The target is a HEAT repeat domain-containing protein from Anabaena variabilis: GTEAAIPGLLELLKDSESNVRSSAAFALVRIGTEAAIPGLLELLKDSESNVRSSAAFALGNIGTEAAIPGLLELLKDSESNVRSSAAFALVRIGTEAAIPGLLELLKDSESNVRSSAAFALG

The starting design is a 64-residue minibinder: MSRLFRRLRRLADRWLELALRRFDRFVREARRRAGGGPPPSPAVQSRLIQRAFSEARREVARLA

The predicted pose of the binder on its target:
Amino acid sequence: GTEAAIPGLLELLKDSESNVRSSAAFALVRIGTEAAIPGLLELLKDSESNVRSSAAFALGNIGTEAAIPGLLELLKDSESNVRSSAAFALVRIGTEAAIPGLLELLKDSESNVRSSAAFALG
Amino acid sequence: MSRLFRRLRRLADRWLELALRRFDRFVREARRRAGGGPPPSPAVQSRLIQRAFSEARREVARLA
């Protein structure tokens, strides 16, 4: 079943192709295994925005507080999709530590980020 | 603030649920157009993932 696929998916998080890393991170969103946490934390610093975004989604779904420092860094990411994904992941984890970063996103240059921050803050 | 976060957590859960549903629909559509067969390539999947999360985010934002 899905447990048998986990070791292979964890190896794919380190694949040389970013689309493979992104797809592996997304597959792990569905599984929700804590075994993926170390690999997903590394992907929050990935060079490709699609990978950073997928890792944020996966860590938000797992709900691990271990992701909070990396996700807070992503609130300042150069790519708007990454900033939005980090904001929603932090809300899912449910930490008040996210509030200052979410408030800063209300001043973001991209309207989709401002809308996501306003939505997240109410 | 914790009451605010509880409400927003439910909406973020809704966002992820909708994104997963949209991705599954996009994959099924892509396979149907190809006449069935194997799942889309990693490059196609990555594009469909981004589309699914973007569309789901906009849908959830309308609920606020």

The site runs across the target's repeated helices. It combines the aromatic rings of F26, F57 and F88 with the charges of R30 and R92 and polar residues such as N19 and N50. The binder meets it with two helices. All structures and binding effects here are computed, and none has been measured.

## Step 1: R57G

The thing to know about R57G is that it leaves the predicted interaction with the target about the same. R57, in the binder's second helix, rests against target S84 and F88. Glycine makes no steady contact, but binder Q50 gains a hydrogen bond to target N81, which may compensate. The starting design stays.

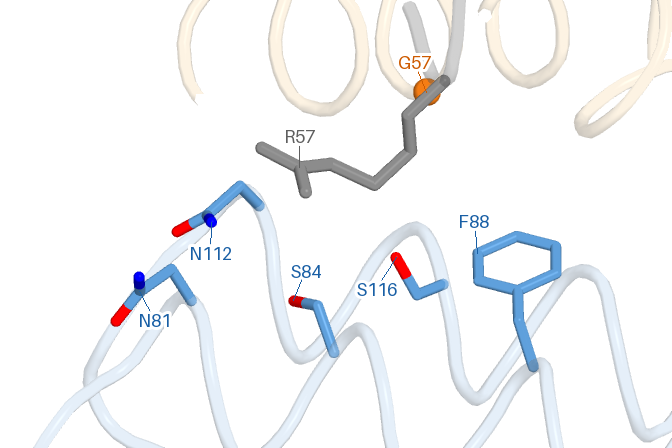
R57G near target N81, S84 and F88, with the old side chain gray, the new one orange and the target's residues blue. Each close-up shows one of several predicted models, with close polar atoms joined by dashes; the text counts only contacts that most of the models share.

## Step 2: R57A

R57A, within the binding region, has a roughly neutral influence on predicted binding, though the variant's pose is uncertain. Alanine, like glycine, lacks arginine's reach, so the contacts with target S84 and F88 seem to add little in this design. The substitution is not kept.

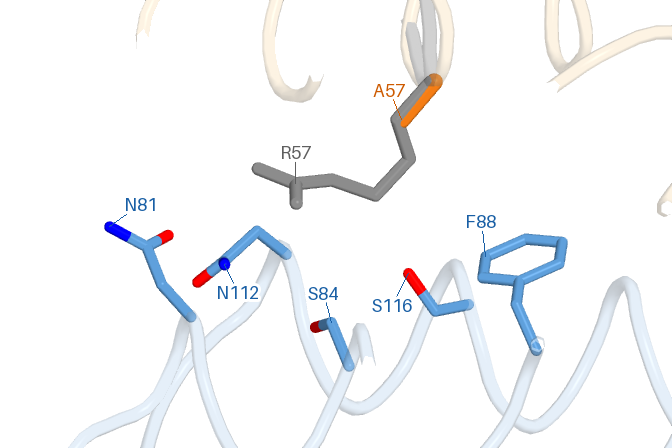
R57A, laid onto the earlier design's pose, near target N81, S84 and F88.

## Step 3: L8M+A12E+I49M

In the L8M+A12E+I49M variant, the binder's predicted hold on the target is weaker. The original residues touch target A120, R92 and F26, respectively. Glutamate could in principle pair with R92, but may be too large for alanine's place. With no reliable pose, the cause stays open, and the set is dropped.

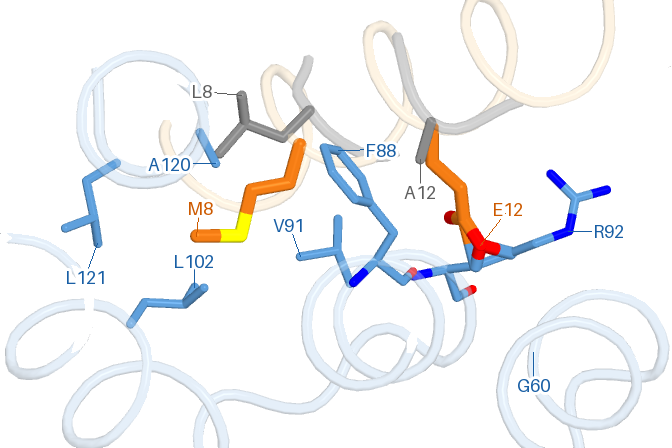
L8M and A12E near target F88, V91, R92 and A120.

## Step 4: R9I+W15M+F53Y

R9I+W15M+F53Y is predicted to weaken the interaction and is not kept. Binder R9 hydrogen-bonds to the backbone of target R92, while W15 and F53 lie against the target's phenylalanines. Isoleucine cannot make that side-chain bond, methionine gives up a broad ring, and tyrosine adds a hydroxyl in nonpolar surroundings. Any could matter, and the new contacts are uncertain.

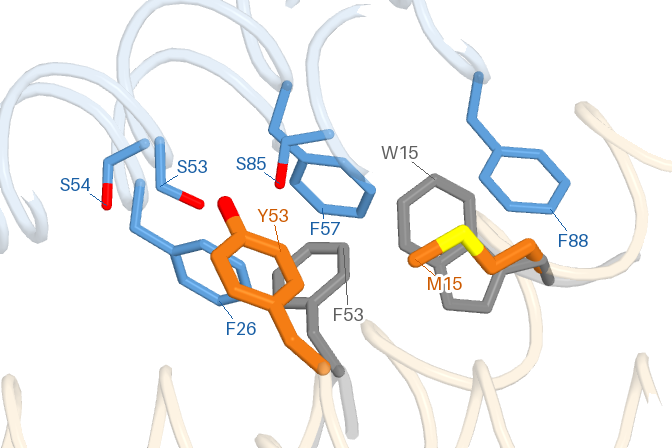
F53Y and W15M near target F26, F57 and F88.

## Step 5: S46L

S46L, in the second helix, disfavors predicted binding. Serine touches target N19 and hydrogen-bonds to it. Leucine is bulkier and has no hydroxyl, a likely mismatch for this polar spot, although the variant cannot be placed with confidence. Serine stays.

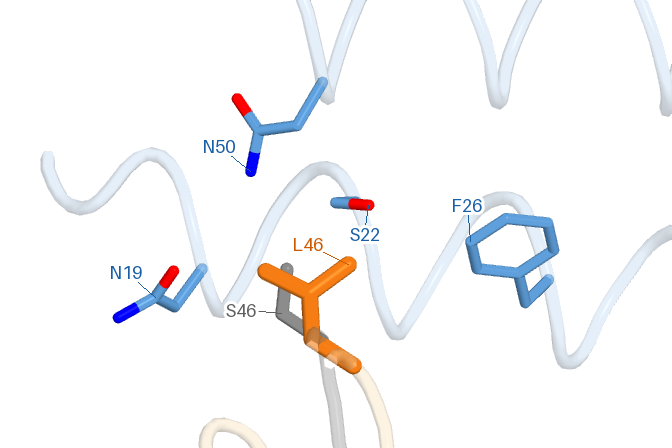
S46L near target N19, S22 and N50.

## Step 6: L11F

In the L11F variant, the predicted hold is essentially unchanged. L11, in the first helix, touches target F119. A ring could plausibly stack there, but no dependable pose shows it doing so, and leucine remains.

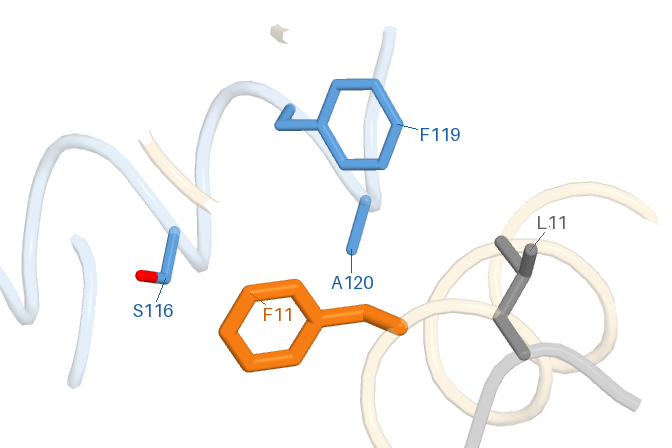
L11F near target S116, F119 and A120.

## Step 7: R22F

The thing to know about R22F is that it strengthens the predicted interaction. Neither residue at this first-helix position makes steady contact with the target. Elsewhere, binder F5, L8 and L11 gain contacts with target G94, V91 and A120, respectively, while binder R57 leaves target F88. The effect may be indirect, through how the helices settle, but the contacts do not establish why. This becomes the best design so far.

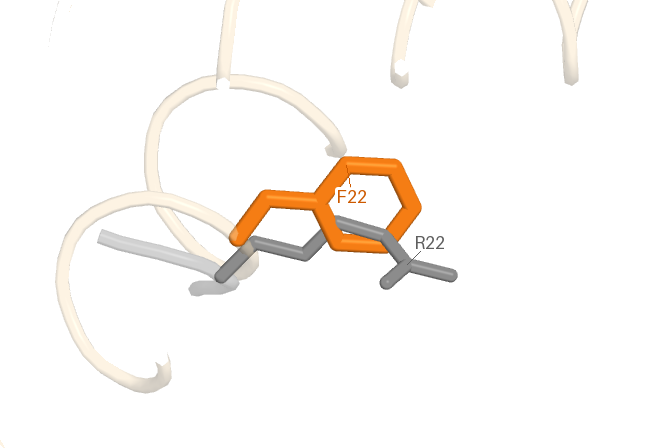
R22F, with no target residue close enough to be drawn.

## Step 8: F5L

F5L, near the start of the first helix, disfavors predicted binding relative to the R22F design. Phenylalanine covers target V91 and the loop residues G94 and T95. Leucine touches I99 instead, and binder Q50 loses its hydrogen bond to target S53. A flat ring seems to cover this loop better than a branched chain, and F5 stays.

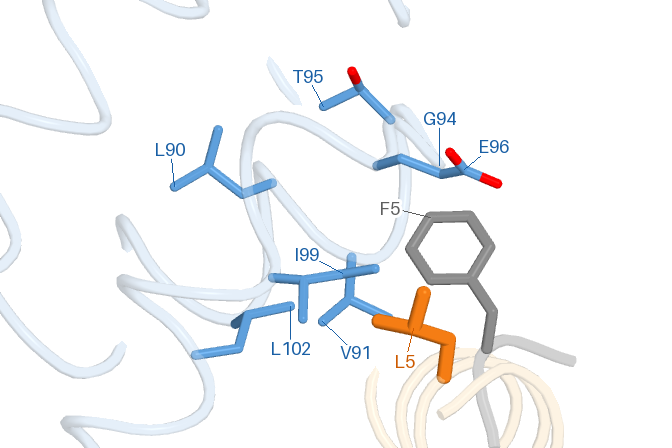
F5L near target V91, G94, T95 and I99.

## Step 9: F5S+I49Y+R57H

In the F5S+I49Y+R57H variant, the predicted hold is far weaker. Serine removes the ring from the target's loop, tyrosine adds bulk beside target F26, and histidine shortens a side chain that by now hydrogen-bonds to target N81 and S84. Step 8 makes the lost ring a suspect, but the pose is unresolved and the effects cannot be separated. The set is dropped.

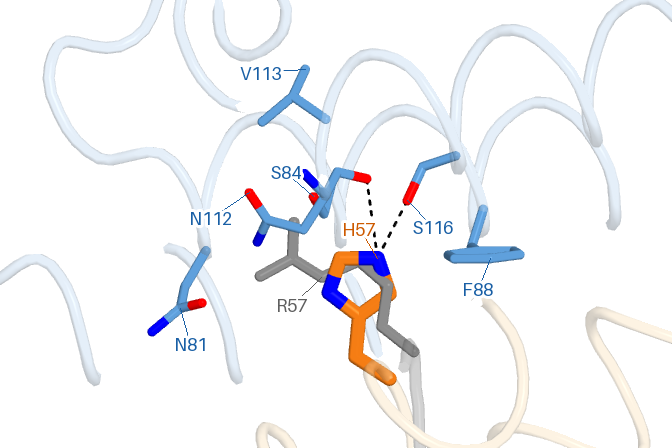
R57H near target N81, S84 and F88.

## Step 10: D24L

D24L is predicted to weaken the interaction greatly. D24, in the first helix, forms a salt bridge with target R30, and leucine offers no charge in its place. Although no trustworthy pose emerges, this lone substitution suggests that the charge pair is an important anchor. Aspartate stays.

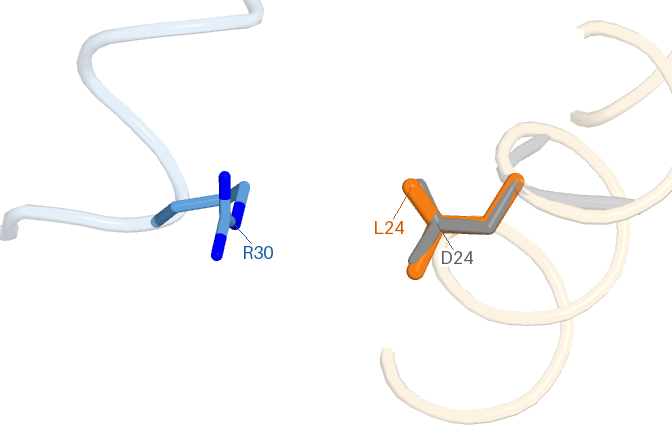
D24L beside target R30.

## Step 11: F5N+D13N+L20I

F5N+D13N+L20I, all in the first helix, strongly disfavors predicted binding and is discarded. It removes the ring at position 5, neutralizes the salt-bridge partner of target R92, and reshapes the side chain against target F26 and R30. The first two look costly on chemical grounds, but neither is isolated, and the pose is uncertain.

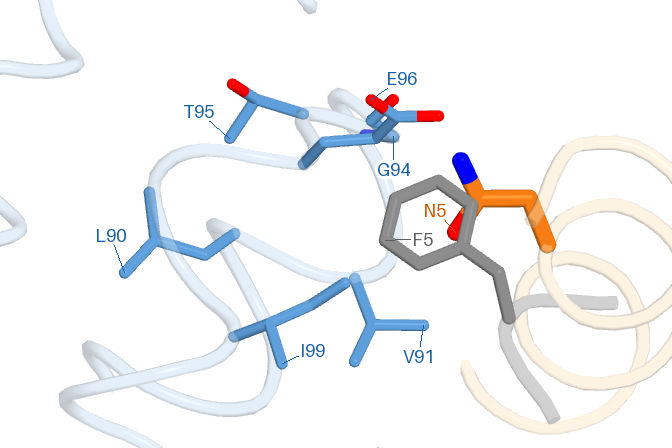
F5N near target V91, G94 and T95.

## Step 12: F5Y+L16V+L20Q

In the F5Y+L16V+L20Q variant, the predicted hold is stronger. Y5 keeps a ring on target G94 and meets E96 in place of V91 and T95. V16 retains target F57 and R92 but loses N61. Q20 only grazes target V29, R30 and F57, and binder L11 leaves target A120. These contacts do not readily explain the gain, and no one substitution can take credit. All three enter the best design so far.

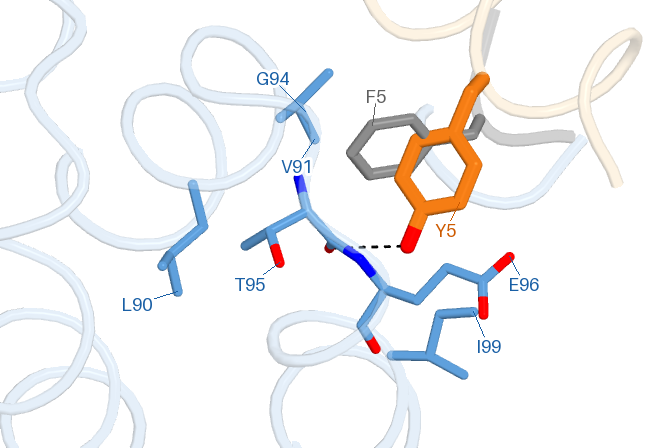
F5Y near target V91, G94, T95 and E96.

## Step 13: V16F

The thing to know about V16F is that it greatly strengthens the predicted interaction. Valine, midway along the first helix, reaches only target F57 and R92. Phenylalanine keeps both and adds G60, N61, F88 and A89, apparently filling a hollow where the target's small glycine and alanine leave room. Binder R57 gains a hydrogen bond to target S84, while binder A12 loses touch with target R92. F16 is carried forward.

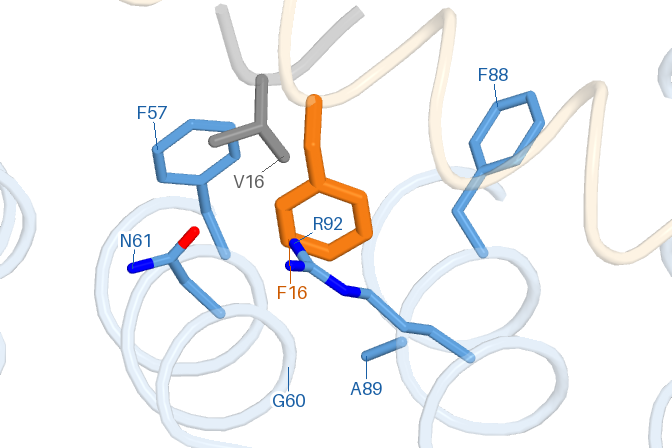
V16F among target F57, G60, N61, F88, A89 and R92.

## Step 14: Y5F+R9G+Q45F

Y5F+R9G+Q45F, within the binding region, strongly disfavors predicted binding and is not kept. Y5 at this stage hydrogen-bonds to the backbone of target V91 and G94; phenylalanine still lies on the loop but loses those bonds. R9 rests on target V91 and R92, whereas glycine scarcely reaches V91 and may loosen the helix. Position 45 only brushes target S23 either way.

New contacts appear near the binder's ends, but its Q20, P42 and R57 lose hydrogen bonds to target R30, S23 and N81, respectively. The lost polar contacts plausibly outweigh the added ones.

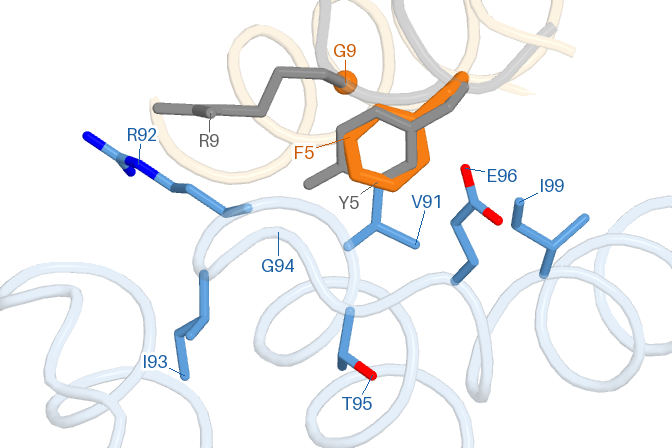
Y5F and R9G near target V91, R92, G94 and I99.

## Step 15: R9Q+F23S+F53Y

In the R9Q+F23S+F53Y variant, the predicted hold is far weaker, and the set is dropped. Glutamine shortens the side chain lying on target V91 and R92. Binder F23 and F53 both touch target F26, so removing one ring and making the other more polar may disturb a shared cluster. The pose is unreliable, and F53Y, as in step 4, cannot be judged alone.

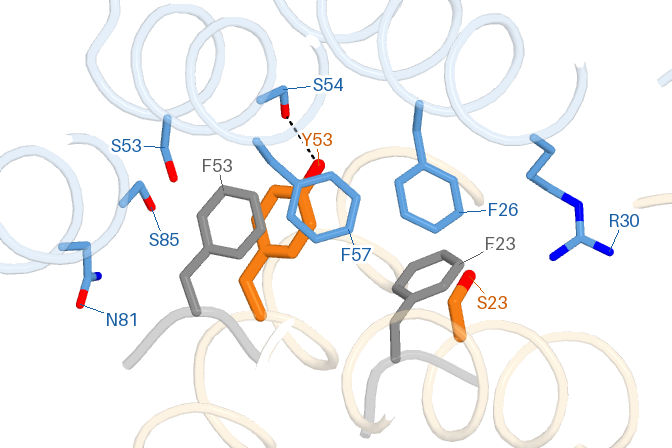
F53Y and F23S near target F26, S53, S54 and F57.

## Step 16: I49L

I49L is predicted to weaken the interaction. Both isomers touch target F26 from the second helix, but with leucine, binder F53 loses that ring, and binder Q20 trades its hydrogen bond to target R30 for contact with F26. Branching seems to affect how the neighbors fit, and isoleucine stays.

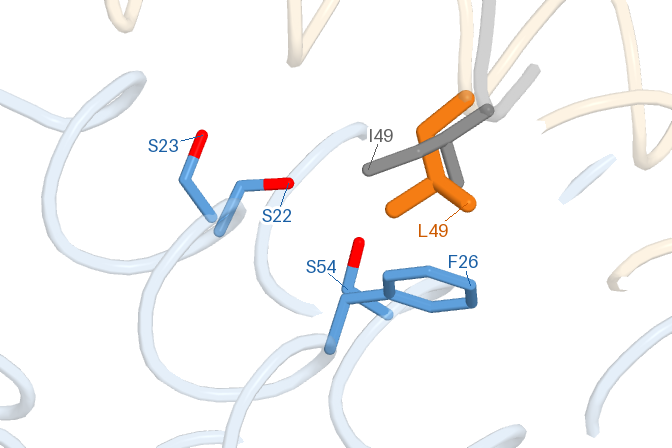
I49L near target S22, S23, F26 and S54.

## What the target wants

The best design overall comes from step 13 and carries F5Y+L16F+L20Q+R22F relative to the start. It is predicted to bind far better, with a confidently modelled interface.

Its sequence is: MSRLYRRLRRLADRWFELAQRFFDRFVREARRRAGGGPPPSPAVQSRLIQRAFSEARREVARLA

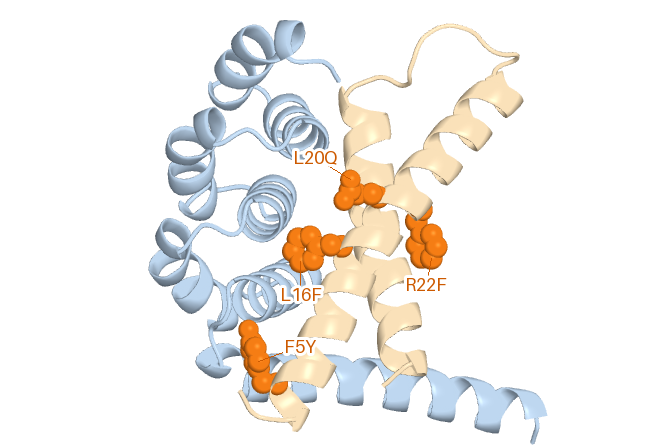
The final complex, with the target pale blue, the binder pale orange and the side chains that differ from the start as orange spheres.

The predictions favor an aromatic center. Phenylalanine at binder position 16, lying among target F57, F88 and R92, gives the clearest single gain. Binder W15 and F53 also meet the target's rings, and F23 and I49 sit against target F26. Position 5 prefers a ring at the target's G94 loop, where tyrosine also bonds to the backbone. Phenylalanine at position 22 helps without steady target contact.

Around this center, the predictions favor matched polar partners: binder D24 for target R30, and a small hydrogen-bonding residue at 46 for target N19. Binder D13 pairs with target R92 and Q20 bonds to target R30, though neither is tested alone.

The substitutions to avoid, on these predictions, are leucine at polar positions 24 and 46, in place of the ring at 5, or in place of isoleucine at 49. Hydrophobic bulk appears to help where the target has room for it and no polar partner is lost.